# Designing an antibody Fv against an ASCH domain-containing protein

Target, an ASCH domain-containing protein from Eubacteriales: MTEIEMWNEYNKINMNAQNYEAWSFGGNTPEMPDFLADLVLRGIKTATASAYPCYLYENAPLPALGGYNIILNTKGEAVCITETLKVYKIPFDQVSEEHAYKEGEFERTLESWRKIHAEIFTKELKCIGKEFTENMIVVCEEFKVVYPIKES

Starting Fv, with heavy (H:) and light (L:) chains each numbered sequentially: VH: EVQLLESGGGLVQPGGSLRLSCAASGFTFDDYAMSWVRQAPGKGLEWVSAIDDDGDDTYYADSVKGRFTISRDNSKNTLYLQMNSLRAEDTAVYYCVKIIGGWSILFFLGLGSWGRGTTVTVSS VL: QSVLTQPPSVSEAPGQRVTIACSGSSSNIGSRYVSWYQQLPGKAPTLLIYYDYKRPSGVSDRFSGSKSGTSASLAISGLQSEDEADYYCAALDISSDSIVFGGGTKVTVL

This is the structural model for those sequences.
């Protein structure tokens, strides 16, 4: 299913939804972005964190509260649509246990989250000529899947 | 197509040394953590060692720690295992394996492609 | 002794379903993802299941994985003679930074 096809299906059930952003999670290998997209689809991953310096480098807007996102896999296929529920900036060393749990990956603990994300941000920031620091700003986003519709 | 071709196995006396090599192709070698897994005759699988994508972090099973050294040459797409102070219990088929999940063992999701193995026999 | 515990063997008739248990601890299965491997006689192992339930491309949907707490299970439905093999579970153990395996389960098709 393409992103346009999935958006058209969602619009049949929410005609007020006007715009979306389509993107995939980052990673050097296809297994990690596809794994993260699957966690989102399954409702296990309900939060993500991004390096704020990368937003500044790209002149990219921050995620918008109430925004719709089409999560793509590494083949460019649409996996699901999310709605952004919360967006905030916070120093890396102040990210909460609750956020780490909502990220959904691995142990879902703050200790694991810090270890893993320090590695990720170090590699990402090196690509833009910057260094990871524990007081760097991260952009935290919380979201929910709105398509496909899940029945309990 | 992912290919992993191990070499360097053979017969060696206890206390001897061997160096295993694994030539990789069909994927971006520098992006993946790699592993060695062994299987003694008639026995199950035993993890031996792993190395992160850039070679900075290495990990060893207790049974081989201090005797084996994992390394990689990303310019040659080659994984190595230097085995020193070999013992009879090191007799096994040694498999080269790609770790699925990315550049670090921290992201381990599974052992993807396996080589065909190379046989090490430690005997008098 | 393997760190993860599997039954040494299971048997069923063709067309039936077999399940293989894999028991671990909070430092491995309870914290990290399980993967499953098939080893046909005389062959290298191949990946059947990773991150608990995902089948790689080319693996039949007759194979399924699941996990609850510190235990995981591999199910083979519609058992075929080609499924006779040894099956291993594995996970990362975060207390030792090691990949740990089960002892293996031999599946026999009756």

All structures and binding effects described here are computed, and none is measured in a laboratory.

## Step 1: H:Tyr32→Val, L:Tyr33→Asp, L:Tyr51→Asp

H:Tyr32 touches target Thr29 and hydrogen-bonds to Glu31. Both light-chain tyrosines lie against target Phe35, and L:Tyr33 also contacts Phe106 and hydrogen-bonds to its backbone. Does replacing all three compromise binding?

Prediction: Yes, severely, so the starting design remains the baseline. No reliable pose emerges, but aspartates plausibly make poor partners for the target's phenylalanines.

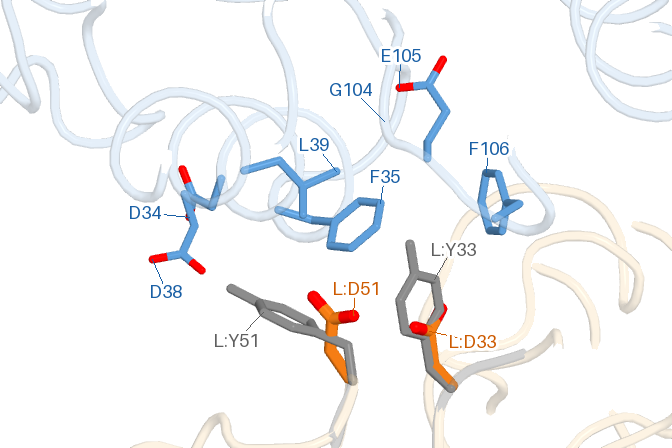
L:Tyr33→Asp and L:Tyr51→Asp overlaid on the earlier pose near target Phe35 and Phe106, with old side chains gray, new ones orange and target residues blue. Only one of the repeated predictions is pictured each time, with dashes for its possible hydrogen bonds; a bond that most other predictions lack is treated as absent in the text.

## Step 2: H:Tyr32→Trp, H:Ile100→Val

Both original residues rest against target Glu31. Is there any binding benefit from enlarging one and trimming the other?

Prediction: None. The pair is a major liability, and the baseline stays. The complex cannot be modelled confidently, so contacts offer no explanation.

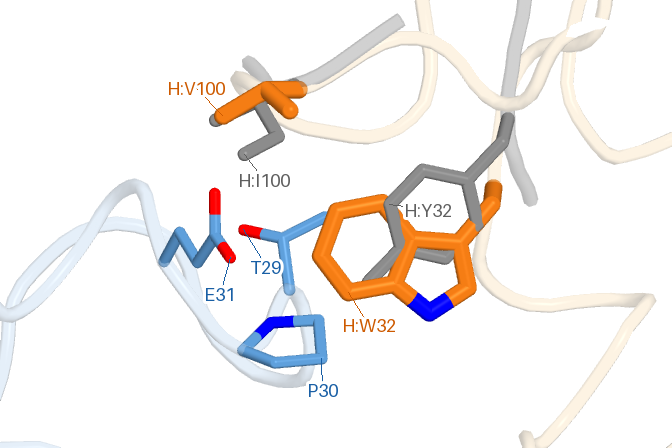
H:Tyr32→Trp and H:Ile100→Val beside target Thr29, Pro30 and Glu31.

## Step 3: H:Leu106→Thr, L:Ser31→Pro

H:Leu106 leans on target Lys115, while L:Ser31 grazes Phe106 and Glu107. Are threonine and proline a good idea or a bad idea?

Prediction: A good idea. Computed affinity rises, and both enter the baseline.

H:Thr106 hydrogen-bonds to target Glu119, and L:Pro31 sits against Glu107. Elsewhere, L:Tyr51 gains a hydrogen bond to target Asp38, and H:Asp57 no longer lies close to the like charge of Glu119. A hydroxyl probably suits that glutamate, though either substitution could drive the gain.

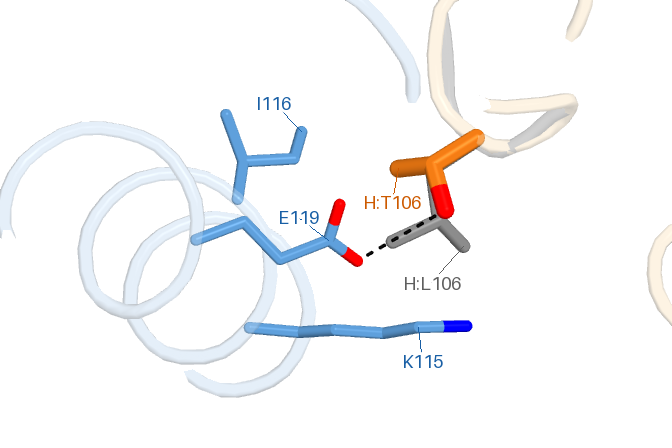
H:Leu106→Thr beside target Lys115, Ile116 and Glu119.

## Step 4: H:Tyr32→Asp, H:Gly102→Arg, H:Phe107→Pro

H:Tyr32 contacts target Thr29 and Glu31, and H:Gly102 brushes Thr29. H:Phe107 nestles among target Met32, Phe106, Ile116, Glu119 and Ile120. Are these substitutions harmful or helpful?

Prediction: Very harmful, apparently, and none is kept. No dependable pose results. Proline probably cannot fill the phenyl ring's largely hydrophobic site, though the two new charges may also hurt.

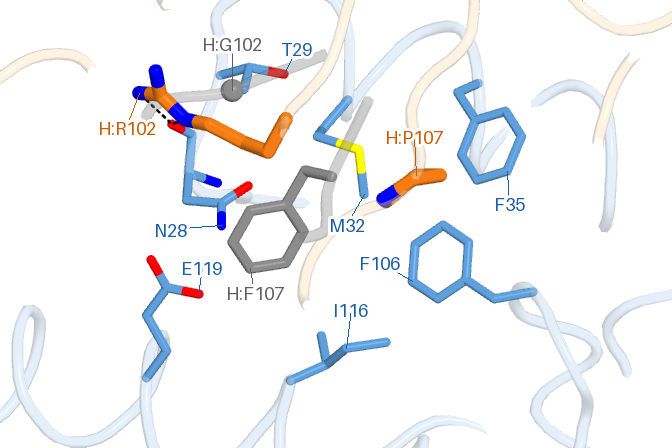
H:Phe107→Pro and H:Gly102→Arg near target Thr29, Met32, Phe106 and Ile116.

## Step 5: H:Tyr32→Met, H:Gly101→Met

H:Tyr32 meets target Thr29 and Glu31, while H:Gly101 only skims those two and Met32. Do two methionines compromise binding?

Prediction: No, they roughly match the baseline, which is retained.

H:Met32 keeps the contact with target Thr29 but loses Glu31. H:Met101 reaches target Glu31, Met32 and Phe35, and L:Tyr51 gains a hydrogen bond to Arg42. Gains and losses may cancel.

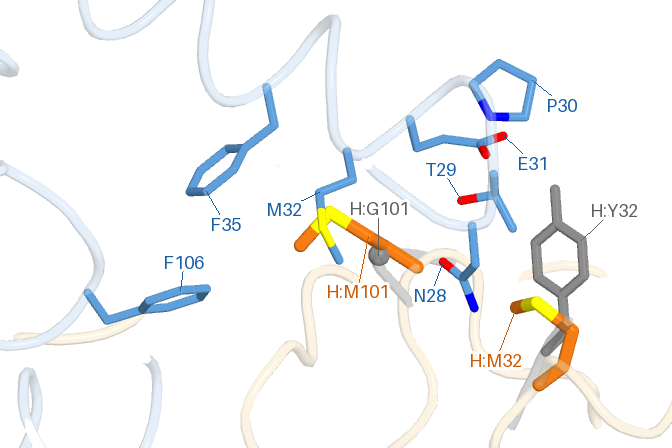
H:Gly101→Met and H:Tyr32→Met near target Thr29, Glu31, Met32 and Phe35.

## Step 6: H:Asp31→Leu, H:Asp53→Tyr

H:Asp31 hydrogen-bonds through its backbone to target Asn28, and H:Asp53 forms a salt bridge with Lys123. Any binding benefit from uncharged replacements?

Prediction: No benefit, no harm, and the baseline stands.

H:Leu31 makes only glancing contact, while H:Tyr53 lies against target Lys123. Packing along the lysine may compensate for the lost salt bridge.

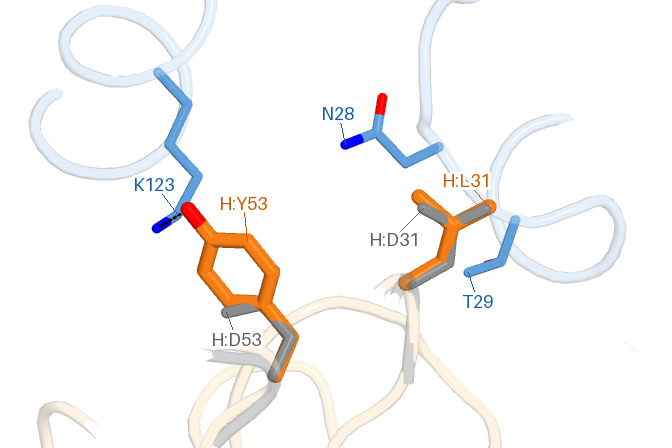
H:Asp31→Leu and H:Asp53→Tyr with target Asn28, Thr29 and Lys123.

## Step 7: H:Thr106→Ile, H:Phe107→Pro

H:Thr106 hydrogen-bonds to target Glu119, and H:Phe107 occupies the neighbouring hydrophobic patch. So, is changing both a good idea or a bad idea?

Prediction: A bad idea. Modelled binding drops sharply, and the pair is discarded.

There is no trustworthy pose. Proline at H:107 is the common suspect with step 4, but neither step tests it alone.

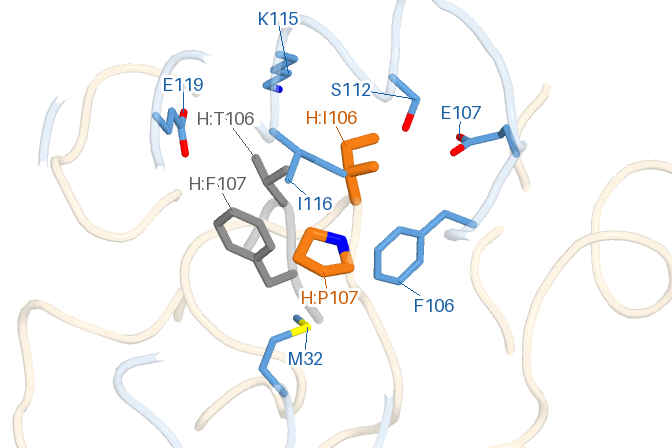
H:Phe107→Pro and H:Thr106→Ile near target Met32, Phe106, Ile116 and Glu119.

## Step 8: H:Asp31→Trp, L:Asp97→Thr

H:Asp31 contacts target Asn28, and L:Asp97 scarcely reaches Lys115. Is replacing these acids harmful or helpful?

Prediction: Neither, apparently, so the baseline is unchanged.

H:Trp31 rests on target Asn28 without the backbone hydrogen bond, and L:Thr97 makes no lasting contact. Both positions seem peripheral.

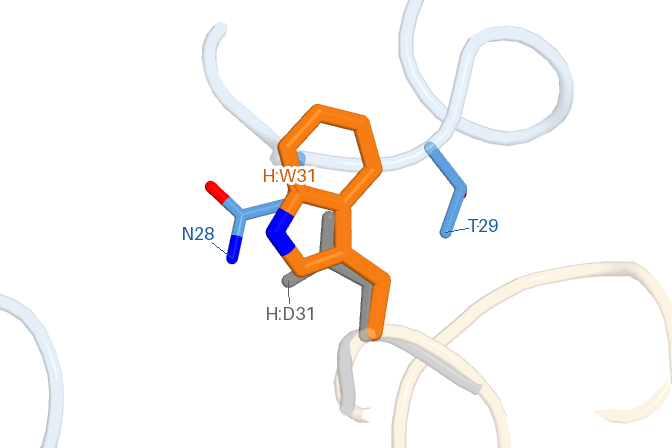
H:Asp31→Trp beside target Asn28 and Thr29.

## Step 9: H:Asp31→Glu, H:Ser104→Thr, L:Arg32→Asp

H:Asp31 meets target Asn28, and H:Ser104 grazes Glu119. L:Arg32 lies on target Phe106 and forms a salt bridge with Glu107. Does this trio compromise binding?

Prediction: Yes, it weakens binding and is not kept.

All three new residues make only faint contact, although the H:Gly101 backbone gains a hydrogen bond to target Thr29. Since H:31 has tolerated larger changes, the likeliest cause is the charge reversal near target Glu107.

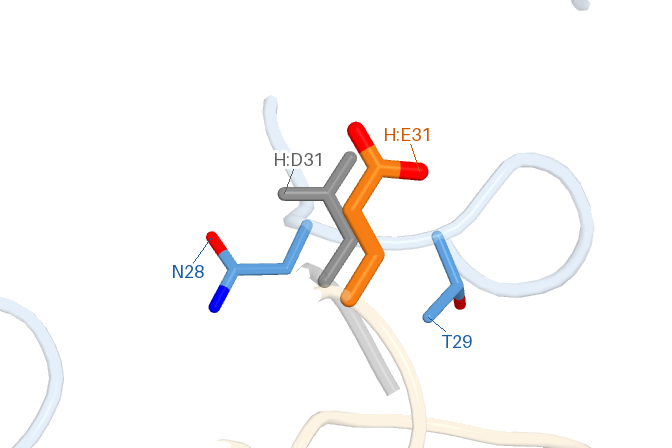
H:Asp31→Glu beside target Asn28 and Thr29.

## Step 10: H:Gly101→Met, H:Ile105→Leu

H:Gly101 skims target Thr29, Glu31 and Met32, while H:Ile105 has no consistent target partner. Any binding benefit from this pair?

Prediction: Yes, a benefit is expected, and both join the baseline.

H:Met101 covers target Glu31, Met32 and Phe35, while H:Leu105 finds no steady partner. H:Trp103 now touches target Met32, and L:Tyr51 reaches Leu39 and hydrogen-bonds to Arg42. Methionine plausibly fills space that glycine leaves empty, but it brings no net gain in step 5, so the accompanying substitution appears to matter.

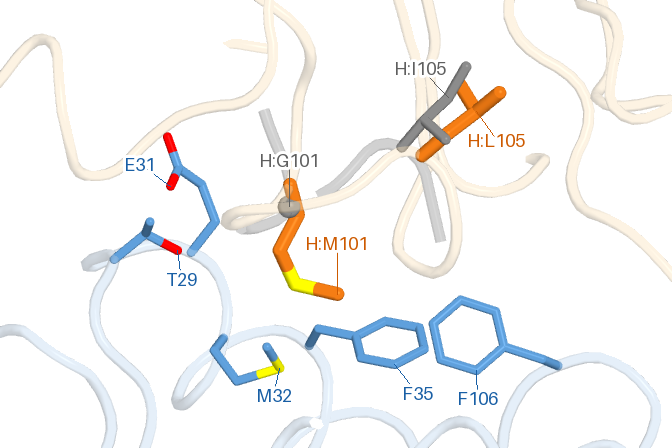
H:Gly101→Met and H:Ile105→Leu with target Glu31, Met32 and Phe35.

## Step 11: H:Tyr32→Met, H:Asp52→Ser, H:Asp57→Glu

H:Tyr32 touches target Thr29 and hydrogen-bonds to Glu31. Neither aspartate steadily contacts the target. Good idea or bad idea for binding?

Prediction: A good idea. Predicted affinity rises, and all three are carried forward.

H:Met32 retains only target Thr29, but the backbones of H:Ile100 and H:Gly102 gain hydrogen bonds to Thr29 and Asn28, respectively. H:Met101 also reaches target Phe106. CDR-H3 may be settling more snugly, outweighing the unfavorable approach of H:Glu57 to target Glu119. No single substitution can be credited.

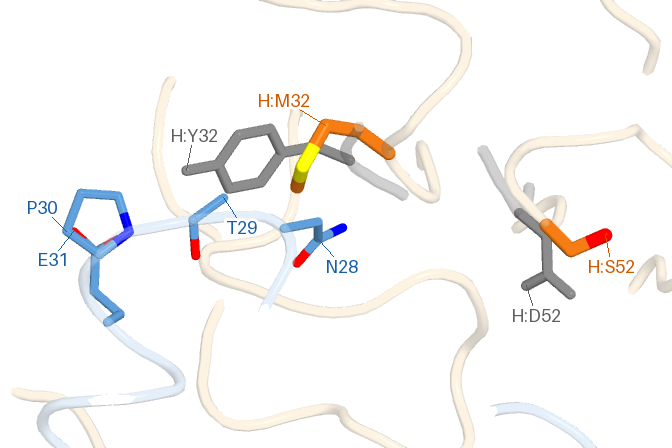
H:Tyr32→Met and H:Asp52→Ser with target Asn28, Thr29 and Glu31.

## Step 12: H:Phe108→Ser, L:Ile94→Phe

H:Phe108 just brushes target Phe106, and L:Ile94 sits against Glu107. Are these substitutions harmful or helpful?

Prediction: Very harmful, apparently, and the baseline stays.

H:Ser108 has no stable target contact, while L:Phe94 still meets target Glu107. Three contacts disappear: H:Ile100's hydrogen bond to target Thr29, H:Thr106's packing with Ile116 and L:Arg32's packing with Glu107. In return, L:Asp97 pairs with target Lys115 and H:Trp103 touches Ile120. H:Phe108 may support its loop's shape, or L:Phe94 may crowd its neighbours.

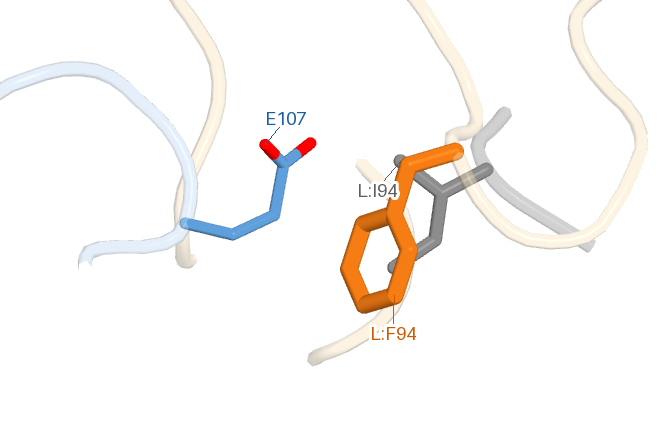
L:Ile94→Phe beside target Glu107.

## Step 13: H:Met32→Ser, L:Arg32→Tyr

H:Met32 rests on target Thr29, while L:Arg32 contacts Phe106 and pairs with the charge of Glu107. Does replacing them compromise binding?

Prediction: Yes, greatly, and neither substitution is kept.

No convincing pose is found. As in step 9, losing the arginine's salt bridge is a plausible cause, though shortening H:32 may contribute.

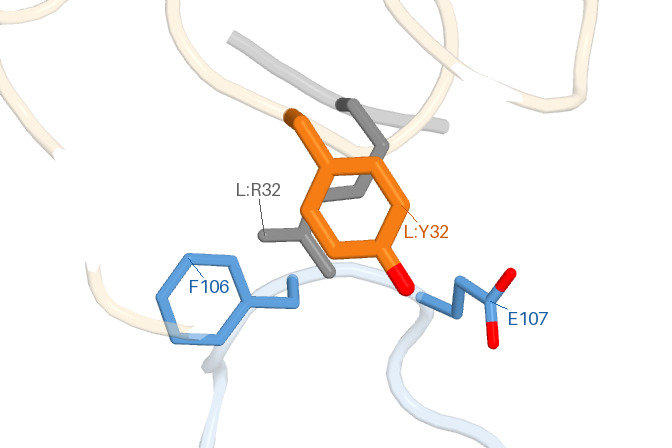
L:Arg32→Tyr beside target Phe106 and Glu107.

## Step 14: H:Met101→Leu, H:Ser104→Tyr

H:Met101 spans target Glu31, Met32, Phe35 and Phe106, and in this baseline H:Ser104 hydrogen-bonds to Glu119. Any binding benefit from leucine and tyrosine?

Prediction: None. They are a large liability, and the baseline holds.

H:Leu101 misses target Phe106, and H:Tyr104 touches Glu119 without the hydrogen bond. CDR-H3 loses its backbone bonds to target Asn28 and Thr29, and H:Trp103 trades target Met32 for Ile120. Leucine's branching or tyrosine's bulk may displace the loop.

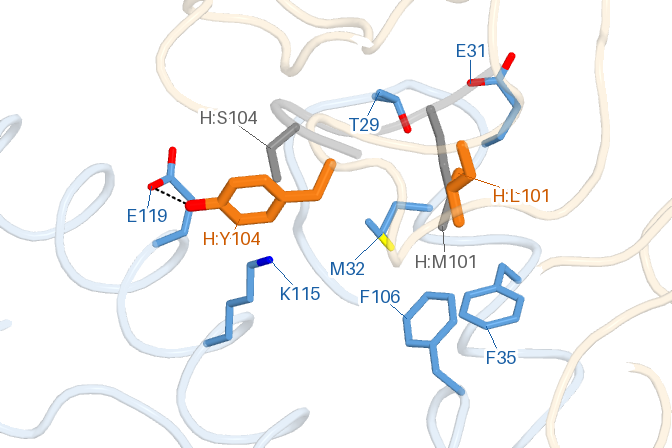
H:Met101→Leu and H:Ser104→Tyr near target Met32, Phe35, Phe106 and Glu119.

## Step 15: H:Gly102→Ala, H:Phe107→Asp

The H:Gly102 backbone hydrogen-bonds to target Asn28, and H:Phe107 lies among target Met32, Phe106, Ile116, Glu119 and Ile120. Is this pair a good idea or a bad idea?

Prediction: A bad idea. Computed binding falls steeply, and the baseline remains.

The pose is uncertain. Aspartate would probably bury a charge among hydrophobic residues and beside target Glu119, while alanine may restrict the loop's backbone.

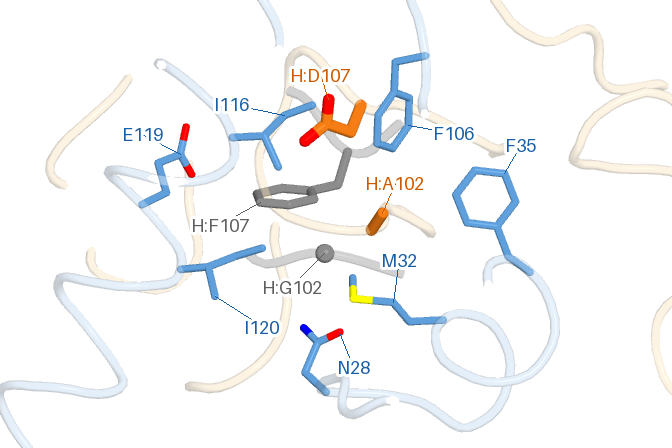
H:Phe107→Asp and H:Gly102→Ala overlaid on the earlier pose near target Asn28, Met32, Phe106 and Ile116.

## The final design

The best design comes from step 11 and is predicted to bind far better than the start. It carries H:Tyr32→Met, H:Asp52→Ser, H:Asp57→Glu, H:Gly101→Met, H:Ile105→Leu, H:Leu106→Thr and L:Ser31→Pro.

Final sequence: VH: EVQLLESGGGLVQPGGSLRLSCAASGFTFDDMAMSWVRQAPGKGLEWVSAISDDGDETYYADSVKGRFTISRDNSKNTLYLQMNSLRAEDTAVYYCVKIIMGWSLTFFLGLGSWGRGTTVTVSS VL: QSVLTQPPSVSEAPGQRVTIACSGSSSNIGPRYVSWYQQLPGKAPTLLIYYDYKRPSGVSDRFSGSKSGTSASLAISGLQSEDEADYYCAALDISSDSIVFGGGTKVTVL

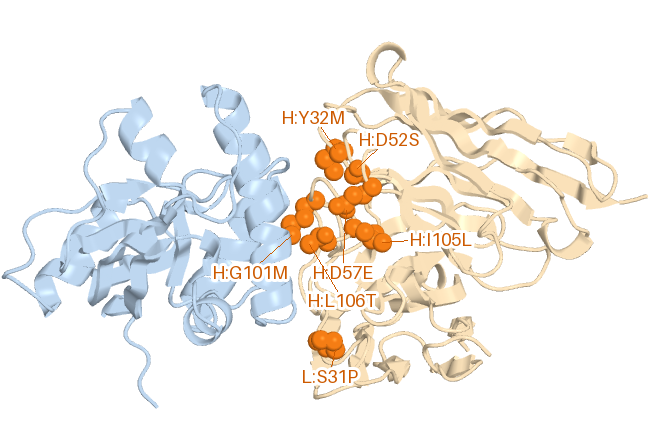
The final complex, with the target pale blue, the binder pale orange and side chains that differ from the start as orange spheres.

## What this target wants from a binder

Because substitutions come in groups here, preferences at single positions are inferences.

The predictions favor a hydrophobic CDR-H3 centre: flexible H:Met101 over target Met32, Phe35 and Phe106, aromatic H:Phe107 reaching Ile116 and Ile120, and H:Trp103 between target Asn28 and Lys123. Around it, they favor small hydroxyl side chains at H:104 and H:106 for target Glu119, and backbone hydrogen bonds from H:Ile100 and H:Gly102 to Thr29 and Asn28.

On the light chain, they favor positive L:Arg32 opposite target Glu107, with L:Tyr33 and L:Tyr51 covering Phe35 and supplying hydrogen bonds.

H:31 appears tolerant, and H:53 accepts aspartate or tyrosine. H:32 accepts tyrosine or methionine, whereas valine, tryptophan, aspartate and serine occur there only in designs predicted to be much weaker. The predictions argue against proline or aspartate at H:107, acids in place of L:Arg32 or those light-chain tyrosines, and combinations that disturb CDR-H3, even through residues that hardly touch the target.